# Mutating a minibinder against a methyl-accepting chemotaxis protein

The target is a methyl-accepting chemotaxis protein from Caldanaerobacter subterraneus.

Target sequence: MKGTIVGTWIKTLRDLYGNDVVDESLKSVGWEPDRVITPLEDIDDDEVRRIFAKVSEKTGKNVNEIWREVGRQNIKTFSEWFPSYFAGRRLVNFLMMMDEVHLQLTKMIKGATPPRLIAKPVAKDAIEMEYVSKRKMYDYFLGLIEGSSKFFKEEISVEEVERGEKDGFSRLKVRIKFKNPVFEYKKNVWGLVPR

Starting binder: GAEEEALEKQKFVTFFKEYSNMLIRQEASPKQQKLLRKEVKKFLKAAEKKTAAQVLDQGQQILDAMHAFAANGSDEASLQKVLAALRKFQ

The predicted pose of the binder on its target:
């Protein structure tokens, strides 16, 4: 995983569970708590998994619940760091553009392997969104959706359509239904780039 | 076509603006941030009259320099390389 995203997760874990818990968890995988993480640094997926497992052990919280909460909180961080992706948009427009944002990351950042977040409208009030990745991070993905609903103050219901492995990838498809009427979708939401 | 080129350029410019600002905020001192933000604005202005291919290529070089700046602890030598890359269109 790239250092940029791992750095945001460590910061979020500190915000949620305190510095002492996180410092001990980092030490458990051989890290100094004050380790400087550079943006392009490749961090072993297994080390990240073990850090979260140690946080789970120390807090008594289920590791999947930890990932889901980290996902929810990350939306706040992303909105502060990347405001033009959020400003002047409705939740549906934000969700529909996220796959392309991740494709830009892949083009510009050597070795970045973000998930695909393929979204399409399926009704006037619903989209389907499919998480596709070599990493099985379903609860983080669900947390991001929940955090987005909170940030935009738009109520949704999320129904799991299916999950599983296919062609060496972990896949989770959800149906997201919007309580308020959904405005007319555009196939290309980039024309709504805020100032 | 021309519409596809304009869209690809717009996607990249949006990503570049957000990602470079994140790096500047996280890695640069307040004095360095002021200088880098000024030069990013100049780059983006100059990029309006460039092709998508030119902007993507130069934007990549700028991001590579910014990543090296971050990896080198935001030192003056790496800063000068970022500034040189930002000023290429001037």
């Amino acid at each position: 995983m790239k250092g940029t995203i791992v750095g945001t997760w460590i910061k979020t874990l500190r915000d949620l569970y305190g510095n002492d818990v996180v410092d001990e968890s980092l030490k458990s995988v051989g890290w100094e708590p004050d380790r400087v993480i550079t943006p392009l640094e490749d961090i072993d997926d297994d080390e990240v998994r073990r850090i979260f497992a140690k946080v789970s052990e120390k807090t008594g919280k289920n590791v999947n619940e930890i990932w889901r909460e980290v996902g929810r909180q990350n939306i706040k961080t992303f909105s502060e760091w990347f405001p033009s992706y959020f400003a002047g948009r409705r939740l549906v427009n934000f969700l529909m553009m996220m796959d392309e944002v991740h494709l830009q990351l892949t083009k510009m950042i050597k070795g970045a392997t973000p998930p695909r977040l393929i979204a399409k409208p399926v009704a006037k009030d619903a989209i389907e969104m499919e998480y596709v990745s070599k990493r099985k991070m379903y609860d983080y993905f669900l947390g991001l959706i929940e955090g987005s609903s909170k940030f935009f103050k738009e109520e949704i219901s999320v129904e799991e359509v299916e999950r599983g492995e296919k062609d060496g990838f972990s896949r989770l498809k959800v149906r997201i239904k919007f309580k308020n009427p959904v405005f007319e979708y555009k196939k290309n939401v980039w024309g709504l780039v805020p100032r | 076509g021309a519409e596809e080129e304009a869209l690809e350029k717009q996607k990249f410019v949006t990503f570049f603006k957000e990602y470079s600002n994140m790096l500047i905020r996280q890695e640069a001192s307040p004095k360095q941030q002021k200088l880098l933000r000024k030069e990013v604005k100049k780059f983006l202005k100059a990029a309006e009259k460039k092709t998508a291919a030119q902007v993507l290529d130069q934007g990549q070089q700028i991001l590579d320099a910014m990543h090296a700046f971050a990896a080198n602890g935001s030192d003056e030598a790496s800063l000068q390389k970022v500034l040189a890359a930002l000023r290429k269109f001037q």

Every structure and binding change here is a computational prediction, not an experimental observation.

## 1. Position 11

What happens if p.Lys11Glu reverses a charge on the binder's helix 1? Predicted affinity is far lower. Lys11 forms a salt bridge with target Glu100 and lies against target Gln104 and Trp190, whereas the mutant has no reliable placement. Setting one acid against another probably turns attraction into repulsion.

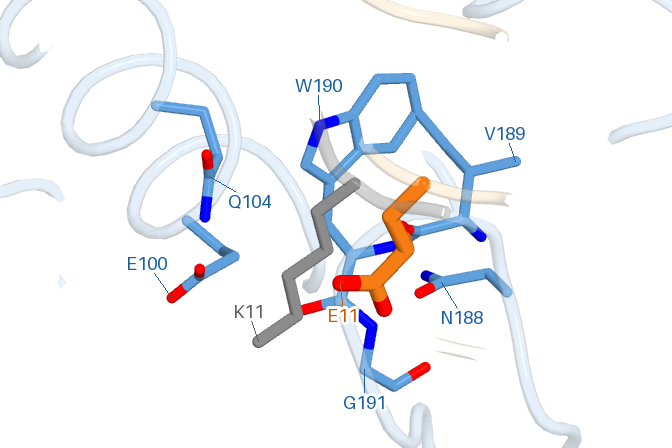
Binder p.Lys11Glu near target Glu100, Gln104 and Trp190, with the old side chain gray, the new one orange and target residues blue. Here and below, any dashes link polar atoms that lie close in one sampled model; the text follows the consensus of the predictions, so the two can differ.

## 2. Positions 7, 8 and 60

How do p.Leu7Arg and p.Glu8Gln in helix 1 fare alongside p.Gln60His in helix 3? The modelled interaction gets much weaker. Leu7 only grazes the target, but Glu8 pairs with target Lys107, and Gln60 hydrogen-bonds to the backbone of target Met108. Neutralizing Glu8 may contribute, though the mutant's uncertain position leaves the cause open.

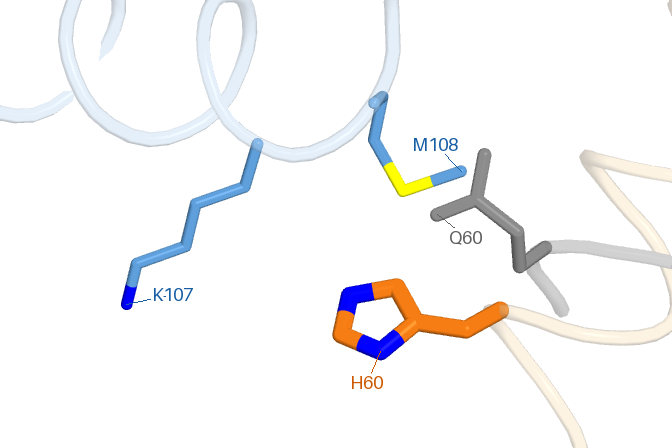
Binder p.Gln60His beside target Lys107 and Met108.

## 3. Positions 18, 60 and 67

What about p.Glu18Thr in helix 1, with p.Gln60Lys and p.His67Tyr in helix 3? Predicted affinity is much lower, and no convincing complex emerges. Glu18 normally hydrogen-bonds to target Ser84 and its backbone, while His67 rests on target Leu40. Short, uncharged threonine may fail to keep those bonds, but any of the mutations could matter.

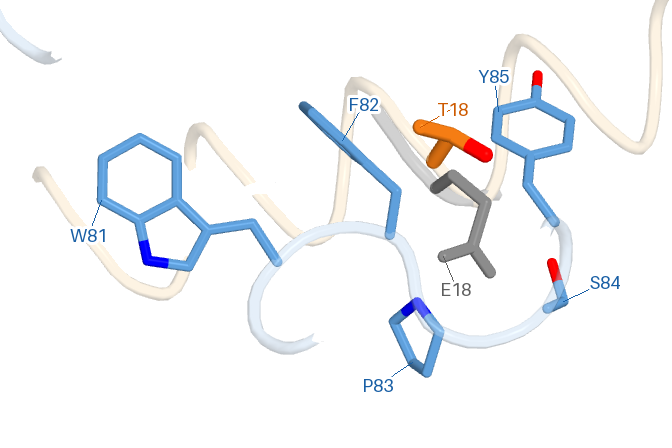
Binder p.Glu18Thr, overlaid on the earlier pose, beside target Phe82, Ser84 and Tyr85.

## 4. Position 19

Does removing a hydroxyl from helix 1, with p.Tyr19Phe, make a difference? The modelled interaction gets far weaker. The ring trades target Ile109 for Phe82 and Leu105, and binder Glu8 and Lys11 both lose their salt bridges. The hydroxyl has no identified bond to the target, so the cost may come from a shift of the helix.

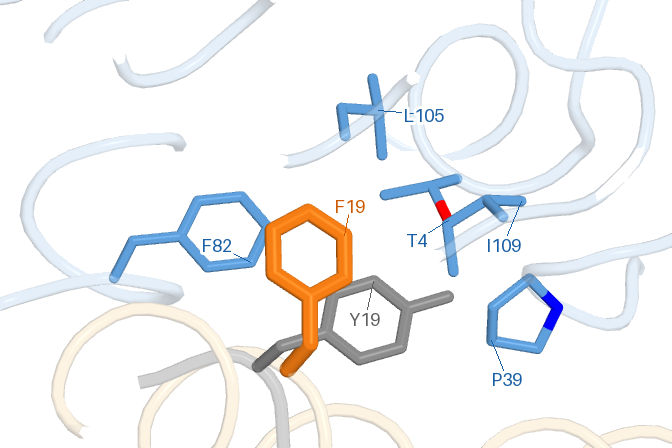
Binder p.Tyr19Phe among target Phe82, Leu105 and Ile109.

## 5. Positions 15, 56 and 67

What follows from p.Phe15His in helix 1, plus p.Leu56Met and p.His67Phe in helix 3? Predicted affinity is far lower, with no trustworthy pose. In the running best, Phe15 nestles among target Gln104, Leu105, Met108 and Ile109, while Leu56 just brushes Met108. Polar histidine plausibly suits this greasy patch poorly, although its effect is not isolated.

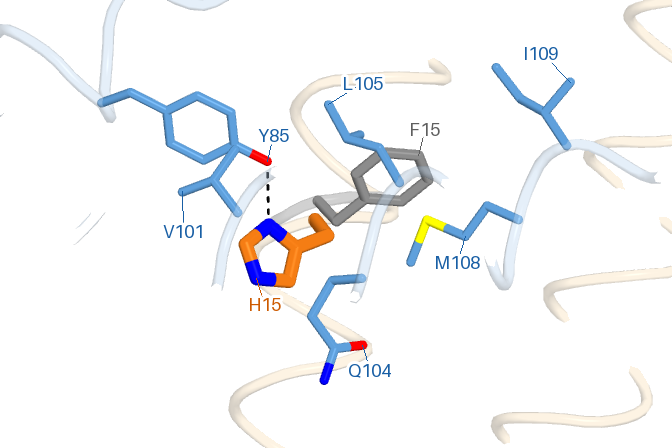
Binder p.Phe15His near target Gln104, Leu105, Met108 and Ile109.

## 6. Positions 18, 60 and 63

And if p.Glu18Lys joins p.Gln60Ala and p.Leu63Arg? The modelled interaction gets much weaker, and the binder's position becomes uncertain. Lysine cannot accept hydrogen bonds as Glu18 does at target Ser84. On helix 3, Gln60 and Leu63 both cover target Met108, so shrinking one and charging the other could also hurt.

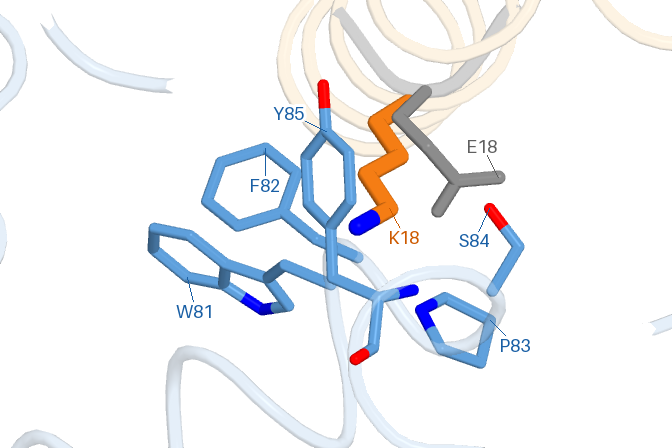
Binder p.Glu18Lys, overlaid on the earlier pose, near target Phe82, Ser84 and Tyr85.

## 7. Positions 11, 18 and 23

How does helix 1 respond to p.Lys11Leu, p.Glu18Leu and p.Leu23Asp? Predicted affinity is again far lower, without a dependable pose. The leucines can make neither the salt bridge to target Glu100 nor the side-chain hydrogen bonds to target Ser84. Aspartate, meanwhile, puts a charge where Leu23 meets nonpolar target Pro39. Each is a plausible liability.

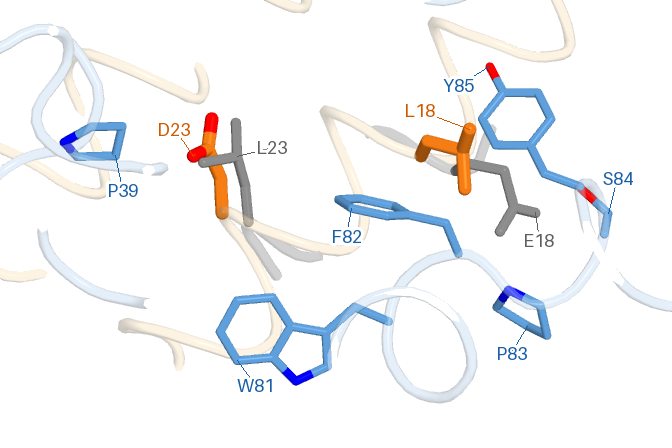
Binder p.Glu18Leu and p.Leu23Asp, overlaid on the earlier pose, near target Ser84 and Pro39.

## 8. Position 60

What does p.Gln60Lys do alone? The modelled interaction gets stronger, and this mutant becomes the running best. Lysine gives up the backbone hydrogen bond but still lies against target Met108. Binder Phe16 now reaches Met108, Phe12 moves from it to target Gln104, and Leu56 meets target Lys107. The gain may come from this repacking, and lysine by itself does not explain the third mutant's loss.

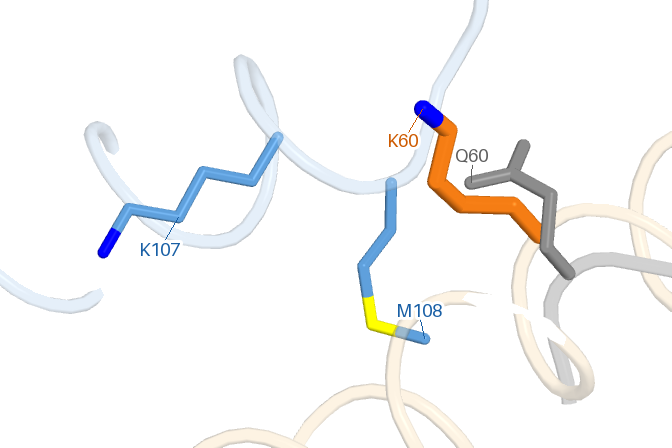
Binder p.Gln60Lys beside target Lys107 and Met108.

## 9. Positions 18, 26 and 27

With Lys60 in place, what comes of p.Glu18Met, p.Gln26Tyr and p.Glu27Tyr in helix 1? Predicted affinity is much lower. Tyr26 keeps contact with target Trp81, and the tyrosines add hydrogen bonds to the target backbone at Gly7 and Ile37. Met18, however, touches target Phe82 and Tyr85 without bonding to Ser84. That loss may outweigh the additions, though the mutations are not separated.

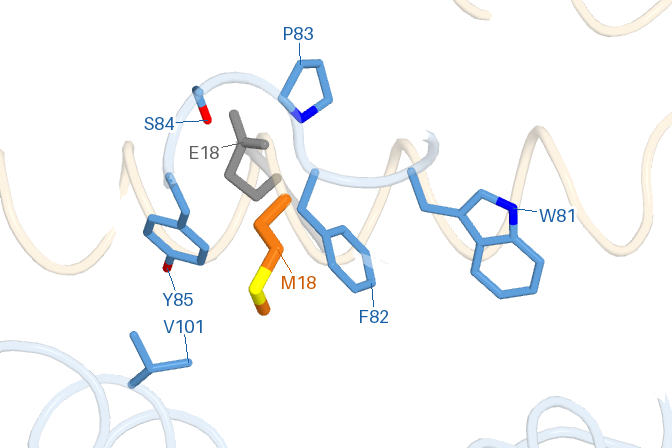
Binder p.Glu18Met near target Phe82, Ser84 and Tyr85.

## 10. Position 15

What is the effect of adding a hydroxyl with p.Phe15Tyr? Predicted affinity is about the same, so the running best keeps phenylalanine. Tyrosine retains the contacts with target Gln104, Leu105, Met108 and Ile109, and a backbone hydrogen bond with target Tyr85 appears. The shared aromatic ring seems to be what counts.

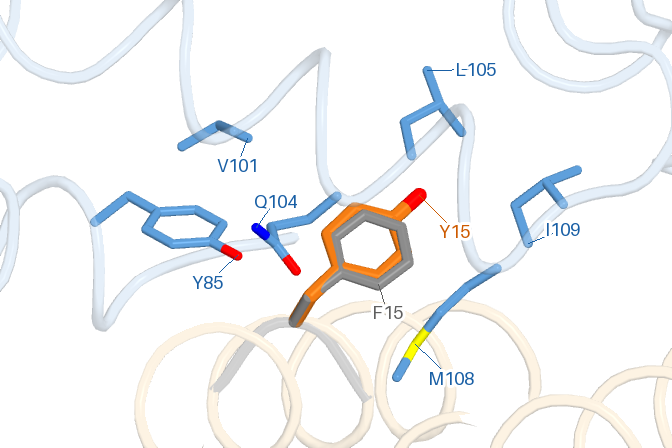
Binder p.Phe15Tyr among target Tyr85, Leu105, Met108 and Ile109.

## 11. Position 15

How does an aliphatic side chain, from p.Phe15Leu, compare? The modelled interaction gets weaker. Leucine keeps target Gln104, Leu105 and Met108 and adds packing and a backbone hydrogen bond with Tyr85, but misses Ile109. It probably fills the patch less fully than a ring.

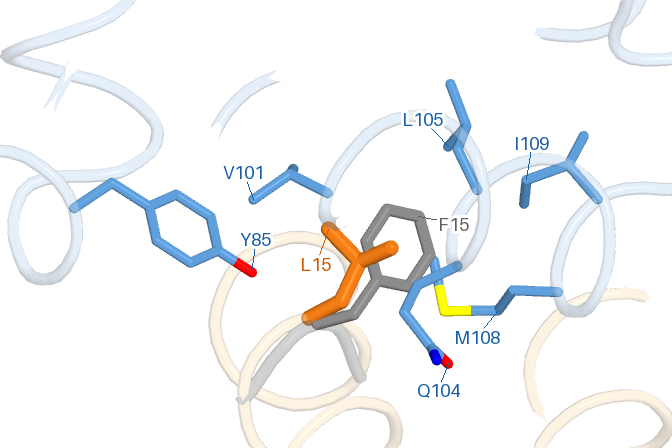
Binder p.Phe15Leu among target Tyr85, Leu105, Met108 and Ile109.

## 12. Position 15

And leucine's isomer, through p.Phe15Ile? Predicted affinity is far lower than for the running best. Isoleucine also misses target Ile109, reaching Val101 instead, and binder Thr14 and Met22 lose contact with target Tyr85 and Thr4, respectively. Branching close to the backbone may fit this helical position awkwardly.

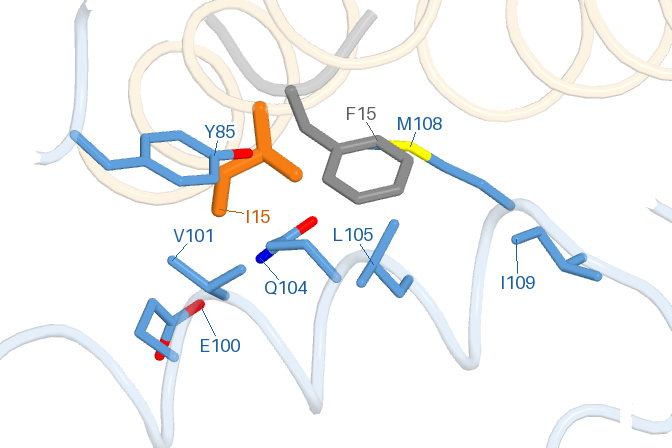
Binder p.Phe15Ile near target Val101, Leu105, Met108 and Ile109.

## 13. Positions 18 and 27

What happens when p.Glu18Asp is paired with p.Glu27Trp? Predicted affinity is higher, and both mutations enter the running best. The shorter acid keeps the hydrogen bonds to target Ser84 and exchanges Tyr85 for Pro83. Where Glu27 only skims target Pro39, tryptophan spreads over Val36, Thr38 and Pro39. Preserved bonding and broader packing are a reasonable explanation, but neither mutation can claim the gain alone.

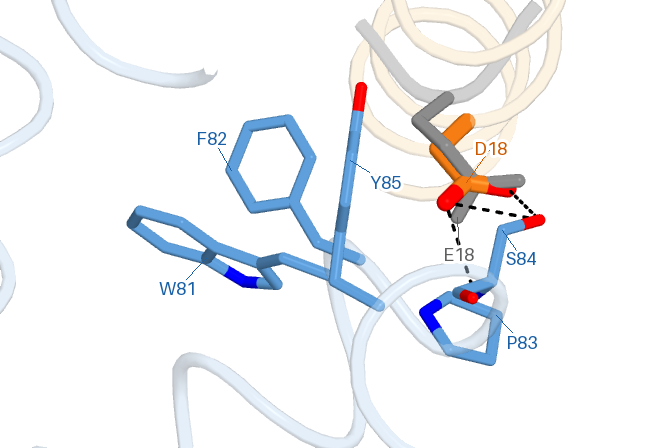
Binder p.Glu18Asp beside target Phe82, Pro83 and Ser84.

## 14. Position 8

What if another helix 1 acid is shortened, with p.Glu8Asp? The modelled interaction is essentially unchanged, and Glu8 stays. In the running best it now makes only glancing contact with target Lys107, and aspartate has no lasting target contact. There appears to be little to lose here.

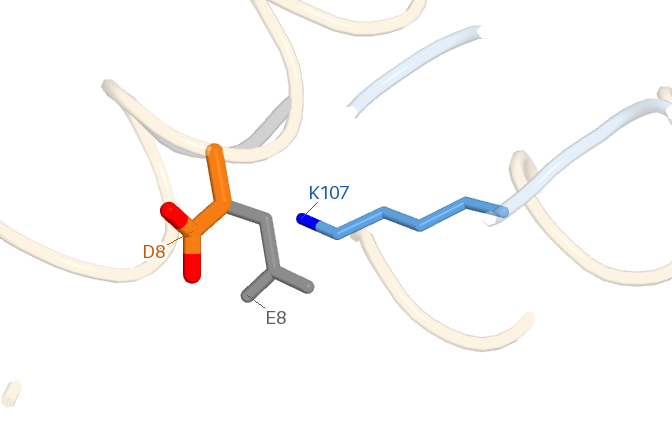
Binder p.Glu8Asp with target Lys107.

## 15. Positions 1, 12 and 60

How do p.Gly1Ser at the N-terminus, p.Phe12Arg in helix 1 and p.Lys60Arg in helix 3 fare together? The modelled interaction gets stronger, and all three are carried forward. Position 1 stays clear of the target. Both arginines keep their predecessors' contact with target Met108, and Arg60 adds a hydrogen bond to the backbone of target Lys107. That bond may help, whereas Arg12 brings a positive charge near Lys107 and need not be beneficial itself.

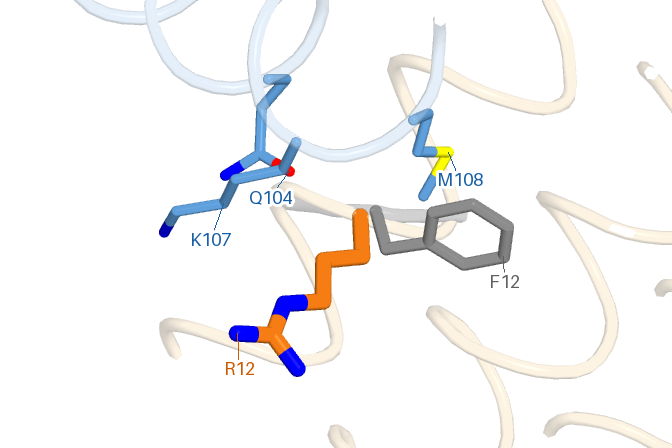
Binder p.Phe12Arg near target Gln104, Lys107 and Met108.

## 16. Positions 19, 23 and 26

What do p.Tyr19Gln, p.Leu23Arg and p.Gln26Ala do to helix 1? Predicted affinity is much lower, and the mutant cannot be placed with confidence. In the running best, Tyr19 sits against target Phe82, Leu105 and Ile109, Leu23 against Pro39, and Gln26 against Trp81. Polar or smaller replacements probably cover these hydrophobic residues poorly.

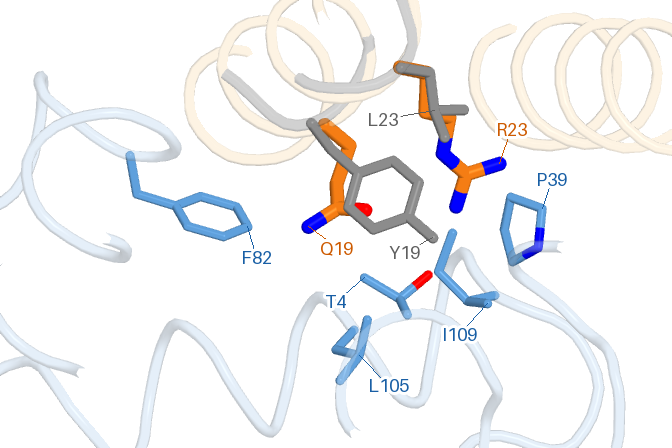
Binder p.Tyr19Gln and p.Leu23Arg, overlaid on the earlier pose, near target Pro39, Phe82, Leu105 and Ile109.

## What the predictions favor

The best design overall is the fifteenth mutant, which differs from the start by p.Gly1Ser, p.Phe12Arg, p.Glu18Asp, p.Glu27Trp and p.Gln60Arg. Its predicted affinity is far higher, and its interface is modelled with confidence.

Final binder: SAEEEALEKQKRVTFFKDYSNMLIRQWASPKQQKLLRKEVKKFLKAAEKKTAAQVLDQGRQILDAMHAFAANGSDEASLQKVLAALRKFQ

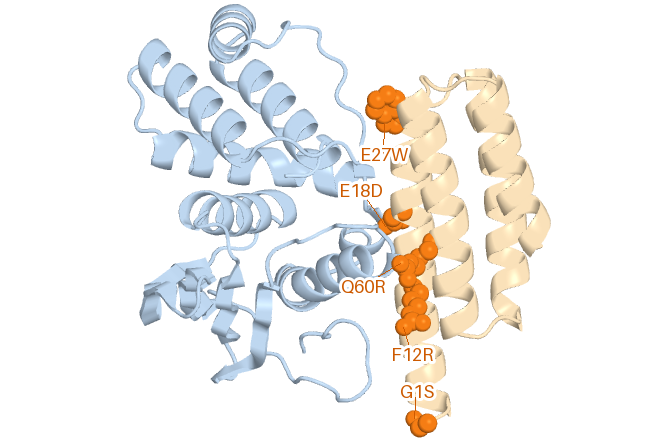
The whole final complex, with the target pale blue, the binder pale orange and side chains that differ from the start as orange spheres.

Helix 1 carries most of the interface. The predictions favor lysine at binder position 11, facing target Glu100, phenylalanine or tyrosine at 15, over target Leu105, Met108 and Ile109, and tyrosine at 19. On helix 3, they favor a long basic side chain at 60, against target Met108.

Combined mutations give less direct support for an acid at 18 to bond with target Ser84, leucine at 23 and tryptophan at 27 around target Pro39, and leucine at 63 beside target Met108.

The models argue against an acid at 11, leucine or especially isoleucine at 15, and phenylalanine at 19. Every mutant lacking the acid at 18 also has far lower predicted affinity, even one that gains hydrogen bonds elsewhere, so that position is best kept acidic.